Student: The target is cofilin from saccharomyceta.

Target sequence: MLDNPVLIEPVSRSGVTVNDEALTAFNELKLGRKTKYIIFALNDSKTEIVVSSTSNSESYDDFLADLPENDCRYAIYDFEYETASGEGKRSKIVFYTWSPDTAPIRPKMVYASSKDSLRRALTGISADIQGTDFSEVAYDTILEKVSRGAGSH

Starting binder sequence: SEEDEEEYESRIKEIRMYLKLLIEMIKEIYEMKRRGADQDEIEEMEYFLPKVEPILVRDIRRL

Backbone model:
Amino acid sequence: MLDNPVLIEPVSRSGVTVNDEALTAFNELKLGRKTKYIIFALNDSKTEIVVSSTSNSESYDDFLADLPENDCRYAIYDFEYETASGEGKRSKIVFYTWSPDTAPIRPKMVYASSKDSLRRALTGISADIQGTDFSEVAYDTILEKVSRGAGSH
Amino acid sequence: SEEDEEEYESRIKEIRMYLKLLIEMIKEIYEMKRRGADQDEIEEMEYFLPKVEPILVRDIRRL
Repeated sequence: MLDNPVLIEPVSRSGVTVNDEALTAFNELKLGRKTKYIIFALNDSKTEIVVSSTSNSESYDDFLADLPENDCRYAIYDFEYETASGEGKRSKIVFYTWSPDTAPIRPKMVYASSKDSLRRALTGISADIQGTDFSEVAYDTILEKVSRGAGSH
Repeated sequence: SEEDEEEYESRIKEIRMYLKLLIEMIKEIYEMKRRGADQDEIEEMEYFLPKVEPILVRDIRRL
């Protein structure tokens, strides 16, 4: 495999690849069926980004509870909100890099250098959030960011 | 404008995060060498340092 780079999946600067199940889960979320959010993680050997969990929960607090206080993750949330004009609901696909200050240094450095590999594989992301504590990913924080350019008045 | 100021502050926040990470990595490499940590662990840290540094530079250039 390493001697034949033409056959290698797109490789990030860290050499980490994206597992096919990550792309499958993301496509399920884009279809709007039974997936509201996806949590991604590096596998144990730090060679591949895999799906850690998916959920159809409408509760943003459930999403936050799935972000570990002392470890890193990537995530996708299908963020639904009402426009300021009240003309209806909109949704935007939000990408998160969760890298809390309390995480060990090794996951922080590997997740930082692997982000581009995952981001290049995922199309249709409307917002990209870097979270180092829960206030930065809180519902109202994300709502303000995704709704800022959405309304038509 | 308020939108330009918010975008600038968001970019500065991201730059601060990557700078803090790089400083953390440098300090850890120093401490690992001082305490005689396994050479493979030191080399891993040194491998990732130049992979994180360009991200910070890219963010600075986008300002």

All structures and binding effects here are computational predictions, not experimental measurements.

What is the net effect on binding of K20Y+E44D+K51N?

Tutor: A large predicted loss. In the starting binder, Lys20 and Glu44 form salt bridges with the target's Asp101 and Arg106, and Lys51 hydrogen-bonds to the backbone of target Arg13. The mutant cannot be placed reliably on the target, so its contacts are unknown and no single mutation can be blamed.

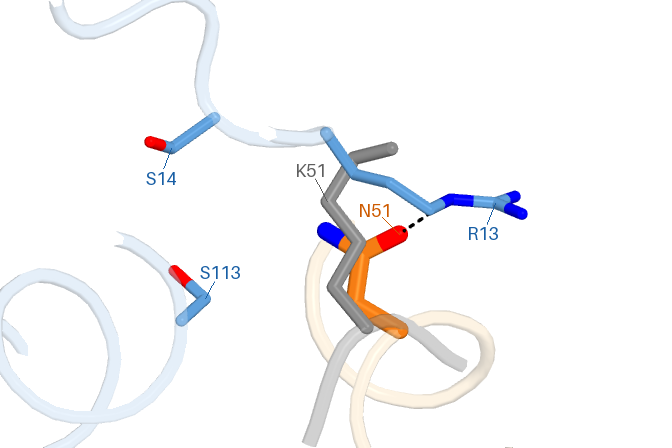
K51N is shown near Arg13, Ser14 and Ser113, with the old side chain gray, the new one orange and target residues blue. These views use one predicted model apiece and draw its polar contacts as dashes; the discussion ignores those that don't recur across predictions.

Student: True or false: with L21V, the binder no longer binds as well as the running best.

Tutor: True, it is predicted to bind far less well. Leu21, on the binder's first helix, rests against the target's Lys108 and Met109. Valine reaches both too, but is shorter and less suited to a helix, so it may fit less snugly.

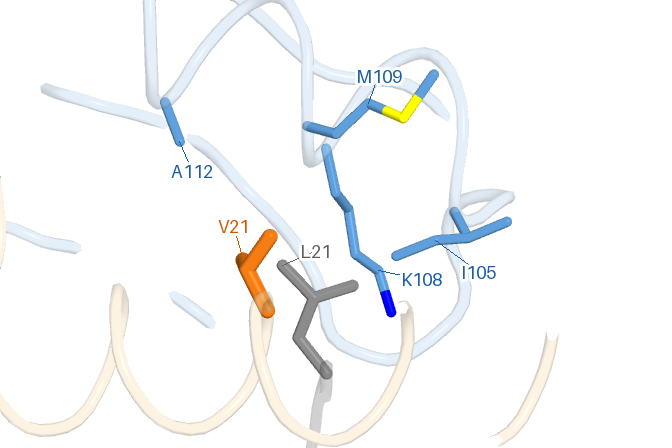
L21V is shown with target Ile105, Lys108, Met109 and Ala112.

Student: How does F48A stack up against the running best?

Tutor: Far behind in predicted binding. Phe48, on the binder's second helix, covers the target's Met109 and Val110. Alanine reaches only Met109, probably leaving hydrophobic surface uncovered, and binder Lys51 loses its hydrogen bond.

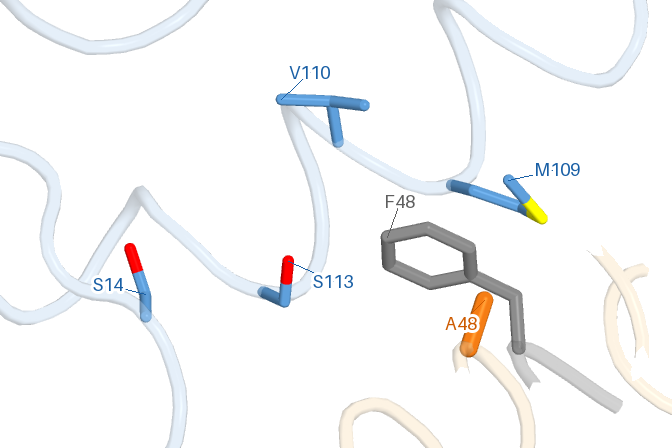
F48A is shown with target Ser14, Met109, Val110 and Ser113.

Student: Does K13R+L21F+E24I favour binding or disfavour it?

Tutor: The prediction strongly disfavours it. The binder's Lys13 and Glu24 originally pair with target Glu136 and Lys108, and Leu21 lies against Met109. No dependable arrangement emerges for the mutant. Crowding by phenylalanine is possible, but the mutations cannot be separated.

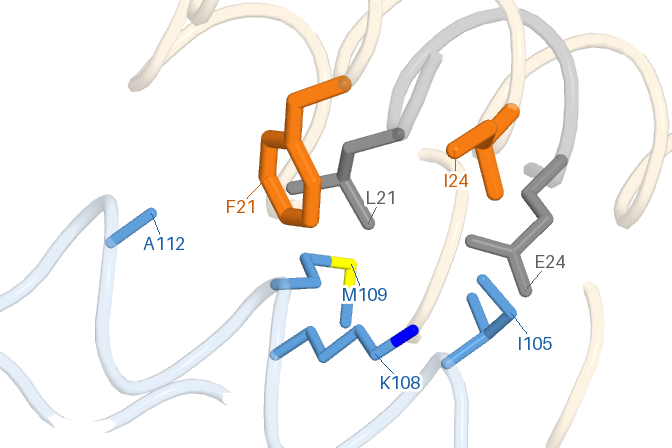
L21F and E24I are shown with target Ile105, Lys108, Met109 and Ala112.

Student: Suppose E6D were present. Would this be a poorer binder?

Tutor: No, it is predicted to be about as good. The shorter aspartate keeps the salt bridge to target Arg148. It gives up packing against that arginine but also avoids the like charge of target Glu144.

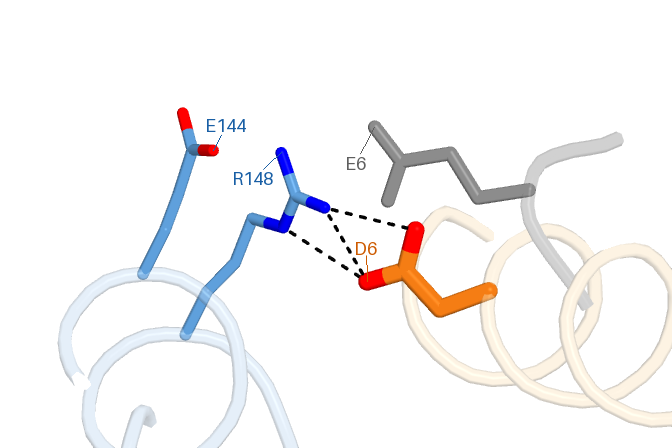
E6D is shown with target Glu144 and Arg148.

Student: What is the net effect of F48M?

Tutor: A large loss in predicted binding. Methionine touches the target's Met109 and Val110 just as phenylalanine does, so the contacts do not explain it. Perhaps a flexible chain replaces the rigid ring poorly in this setting.

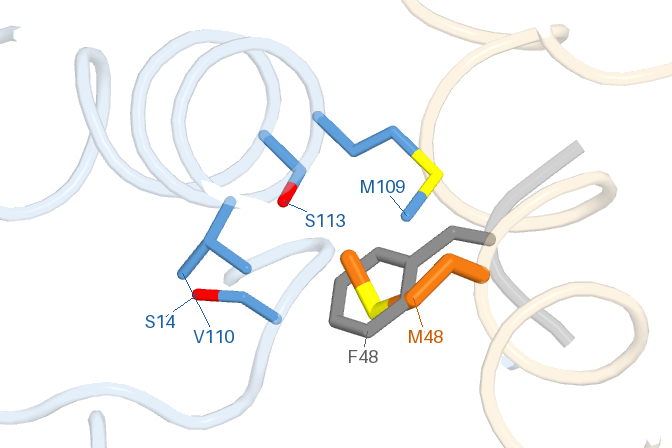
F48M is shown with target Ser14, Met109, Val110 and Ser113.

Student: True or false: M45F leaves the binder weaker than the running best.

Tutor: False; it is predicted to bind better, and becomes the running best. Like methionine, the binder's Phe45 sits on target Ile105 and Met109, but its broad ring may cover this hydrophobic patch more fully. Nearby, binder Glu28 replaces Met25 against Ile105.

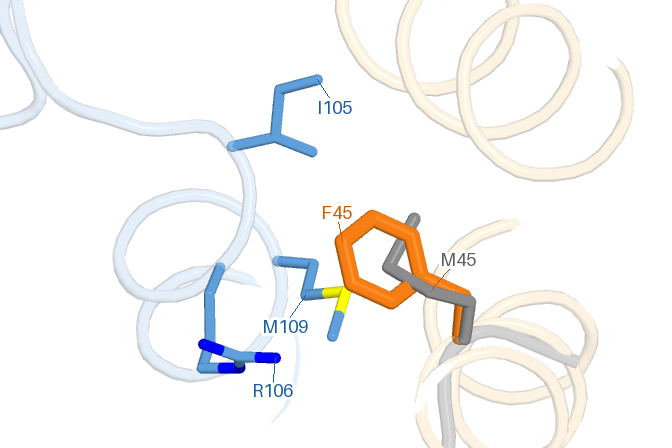
M45F is shown with target Ile105, Arg106 and Met109.

Student: How does E7I+F48N+I55M compare with the running best?

Tutor: Roughly level in predicted binding, so it is not kept. The binder's Asn48 loses target Val110 but holds Met109 and hydrogen-bonds to Ser113. Binder Met55 gains contact with target Lys115, while position 7 stays out of contact. These new interactions may offset the missing ring, so phenylalanine at 48 is not indispensable in every setting.

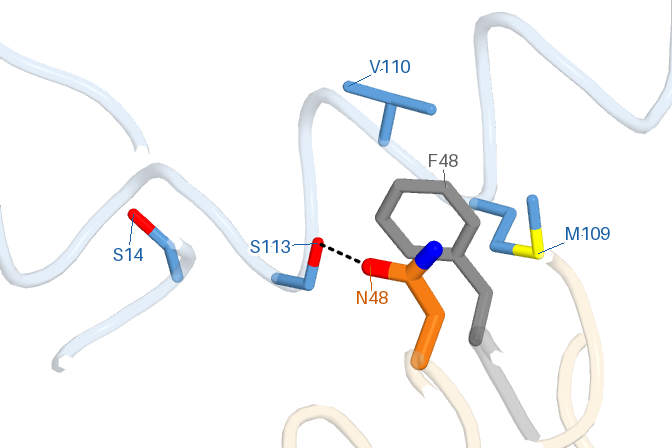
F48N is shown with target Ser14, Met109, Val110 and Ser113.

Student: Does Y47R favour binding or disfavour it?

Tutor: It disfavours predicted binding. The binder's Tyr47 only grazes target Ser14, and arginine makes no lasting contact. Binder Glu44 also stops packing against target Arg106 and Met109, so the effect may be indirect.

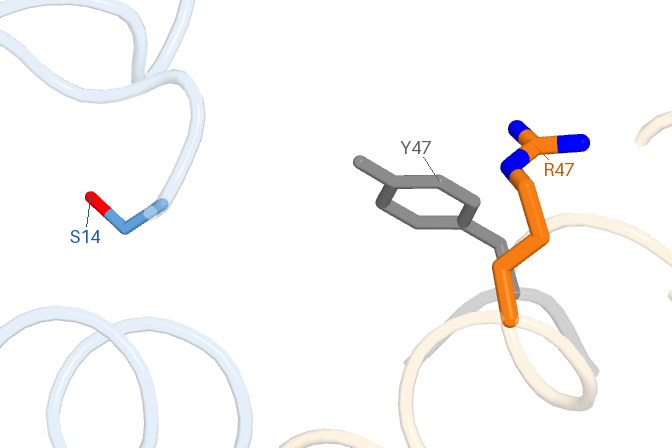
Y47R is shown with target Ser14.

Student: Suppose E2N+E14Q+M17V were present. Would the binder be poorer?

Tutor: No, it is predicted to be better, and becomes the running best, with Phe45 retained. The binder's Asn2 settles against target Arg148, and Gln14 hydrogen-bonds to target Lys115 where glutamate had no steady partner. Val17 only brushes target Gln130 and Thr132, which methionine lay against. Binder Glu9 also pairs with Arg148, and binder Ser10 bonds to the backbone of target Asp128. A smaller residue at 17 may let the helix sit closer, but the credit belongs to the set.

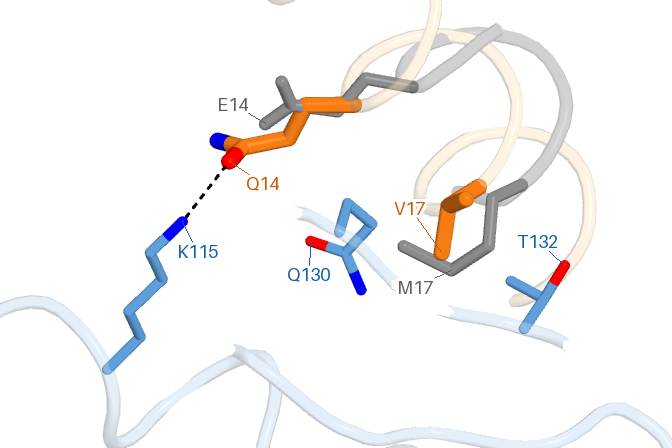
M17V and E14Q are shown with target Lys115, Gln130 and Thr132.

Student: What is the net effect of E6V+V52I+R58E?

Tutor: Essentially none is predicted, so the running best stays. Binder positions 6 and 58 lose their salt bridges to target Arg148 and Asp116. However, binder Glu5 picks up Arg148, and Ile52 presses on target Met109 and Ser113, which may compensate.

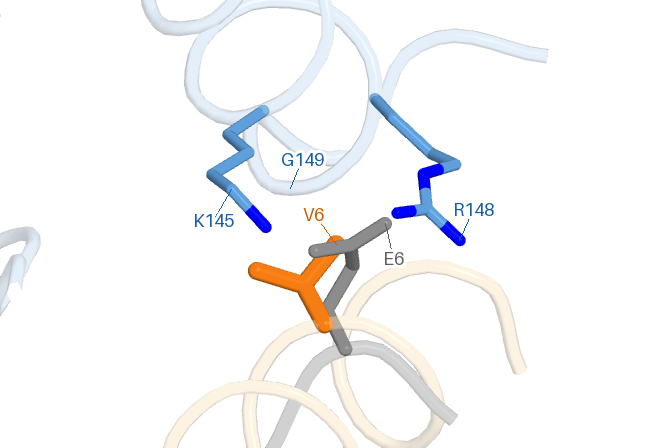
E6V is shown with target Lys145, Arg148 and Gly149.

Student: True or false: with K13S+Q14M+I55R, the binder no longer binds as well.

Tutor: True, predicted binding is much weaker. The binder's Ser13 loses the salt bridge to target Glu136, and Met14 trades the hydrogen bond to Lys115 for contact with Gln130. Binder Tyr18 also loses its bond to the backbone of target Ala112. Binder Arg55 gains bonds to target Ser113 and Asp116, but these apparently cannot repay the losses along the first helix.

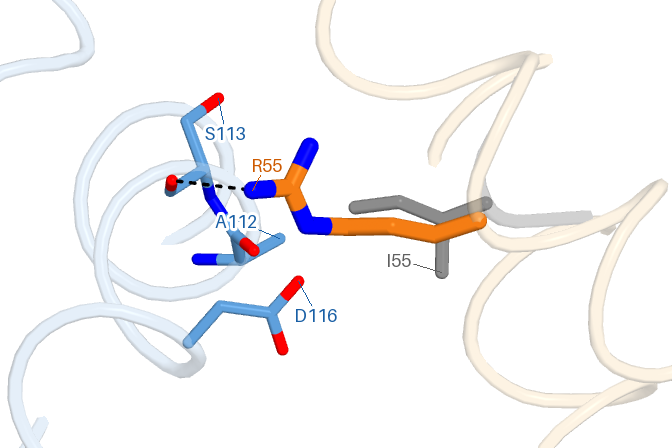
I55R is shown with target Ala112, Ser113 and Asp116.

Student: How does Q14E+E24D+E41D stack up?

Tutor: About level in predicted binding, and it is not kept. The binder's Glu14 now forms a salt bridge with target Lys115, and Asp41 maintains the one with Arg106. Binder Asp24 loses its bridge to target Lys108, and binder Lys20 leaves Asp101. With glutamate tolerated at 14, glutamine alone seems unlikely to explain the earlier gain.

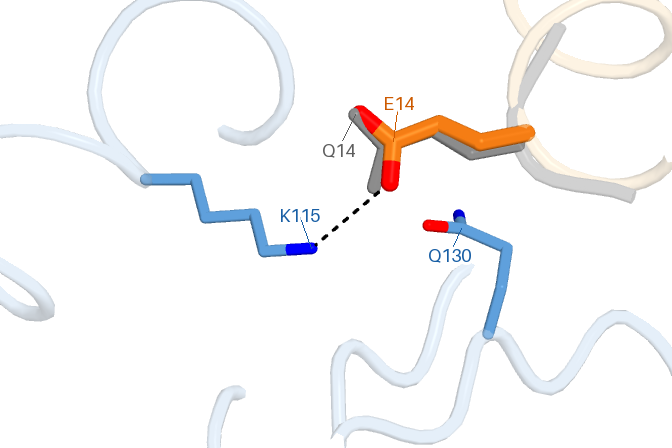
Q14E is shown with target Lys115 and Gln130.

Student: Does E24M favour binding or disfavour it?

Tutor: Neither, by the prediction. Methionine keeps the contact with target Ile105 and gives up the salt bridge to Lys108. That bridge seems to add little, as is common for charge pairs exposed to water.

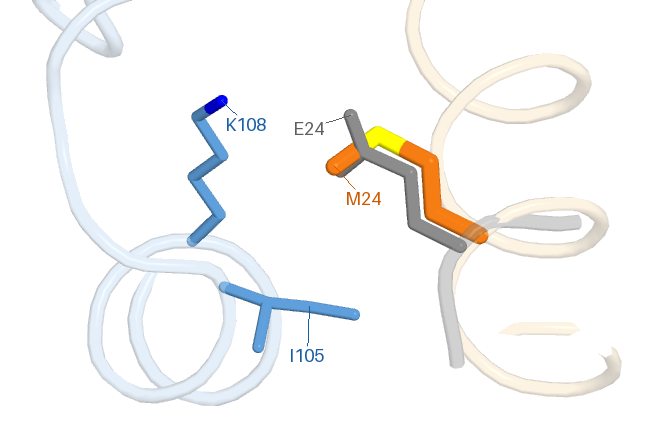
E24M is shown with target Ile105 and Lys108.

Student: Suppose E28S were present. Would binding suffer?

Tutor: No, it is expected to be much as before. In the running best, the binder's Glu28 only skims target Ile105, and serine does likewise, so there is probably little to lose.

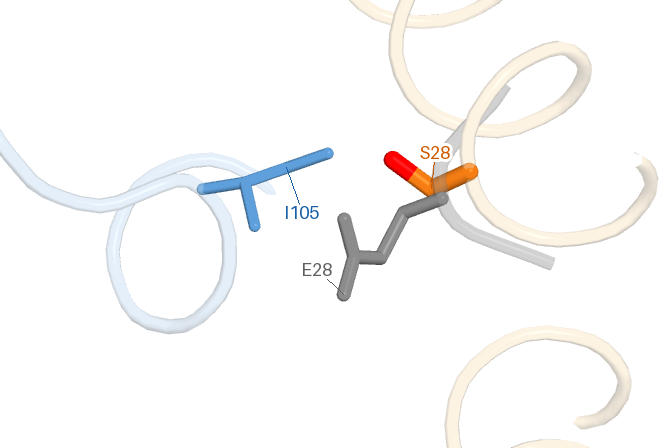
E28S is shown with target Ile105.

Student: What is the net effect of E3R+E24K+E41V?

Tutor: No net change in predicted binding. The binder's Arg3 loses touch with target Gly149, and Lys24 and Val41 give up salt bridges to target Lys108 and Arg106. Lys24 still lies against Ile105, so even reversed charge is tolerated there in this combination.

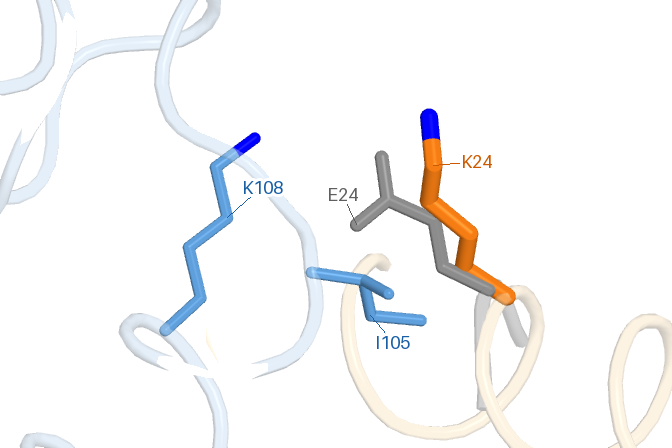
E24K is shown with target Ile105 and Lys108.

Student: True or false: E3A+E6G+E44I weakens binding.

Tutor: False; it is predicted to bind about as well, and the running best stays. The binder's Ala3 leaves target Gly149, while Gly6 and Ile44 lose salt bridges to target Arg148 and Arg106. Binder Phe45 gains contact with Arg106. The replaced glutamates appear dispensable here.

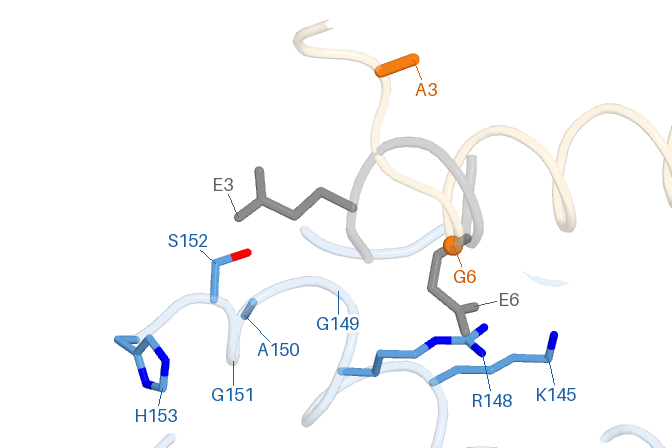
E6G and E3A are shown with target Lys145 and the stretch from Arg148 to His153.

Student: How does M25H compare with the running best?

Tutor: Far behind in predicted binding. Histidine touches the target's Ile105 and Met109 as methionine does, but a polar ring probably suits this greasy patch poorly. Its binder neighbours shift too: Phe45 loses Ile105 and Glu44 loses Met109.

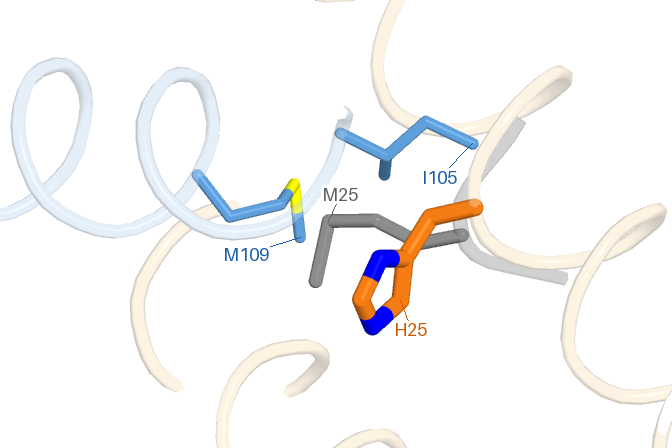
M25H is shown with target Ile105 and Met109.

Student: Does D4A favour binding or disfavour it?

Tutor: Neither, the prediction suggests. Binder position 4 has no steady target contact with either side chain. Binder Glu41 loses its salt bridge to target Arg106, at no apparent cost.

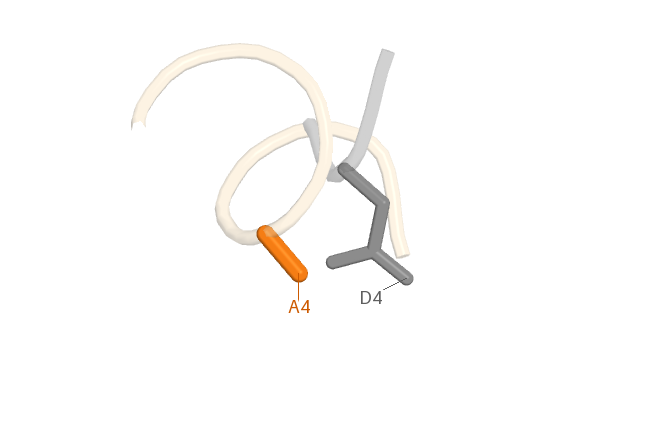
D4A is shown with no target residue close enough to draw.

Student: Which design is best overall?

Tutor: The one carrying E2N+E14Q+M17V+M45F. It is predicted to bind far better than the start, with a confidently modelled interface.

Final binder sequence: SNEDEEEYESRIKQIRVYLKLLIEMIKEIYEMKRRGADQDEIEEFEYFLPKVEPILVRDIRRL

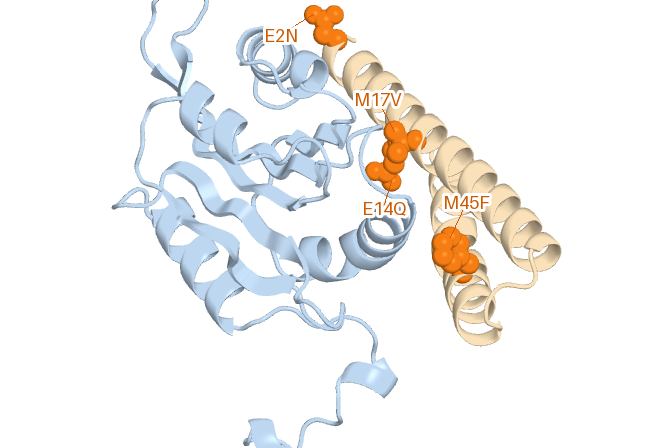
The final complex is shown with the target pale blue, the binder pale orange and side chains that differ from the start as orange spheres.

Student: What does this target want from a binder?

Tutor: The predictions favour close hydrophobic cover of the target helix bearing Ile105, Met109 and Val110. The binder supplies it with leucine at 21, methionine at 25 and phenylalanine at 45 and 48. They disfavour shortening Leu21, putting histidine at 25, or swapping Phe48 for alanine or methionine, although asparagine at 48 is tolerated alongside other mutations. Tyrosine is also preferred to arginine at 47.

Along the binder's first helix, they favour Asn2, Gln14 and Val17 as a set, with a polar partner at 14 for target Lys115. Binder Lys13, paired with target Glu136, looks worth keeping, though it is only ever changed in combination.

Binder positions 3, 4, 6, 24, 28 and 41 are permissive, and many surrounding salt bridges can go with little predicted cost. The predictions favour protecting the fit around target Met109 over preserving those charge pairs.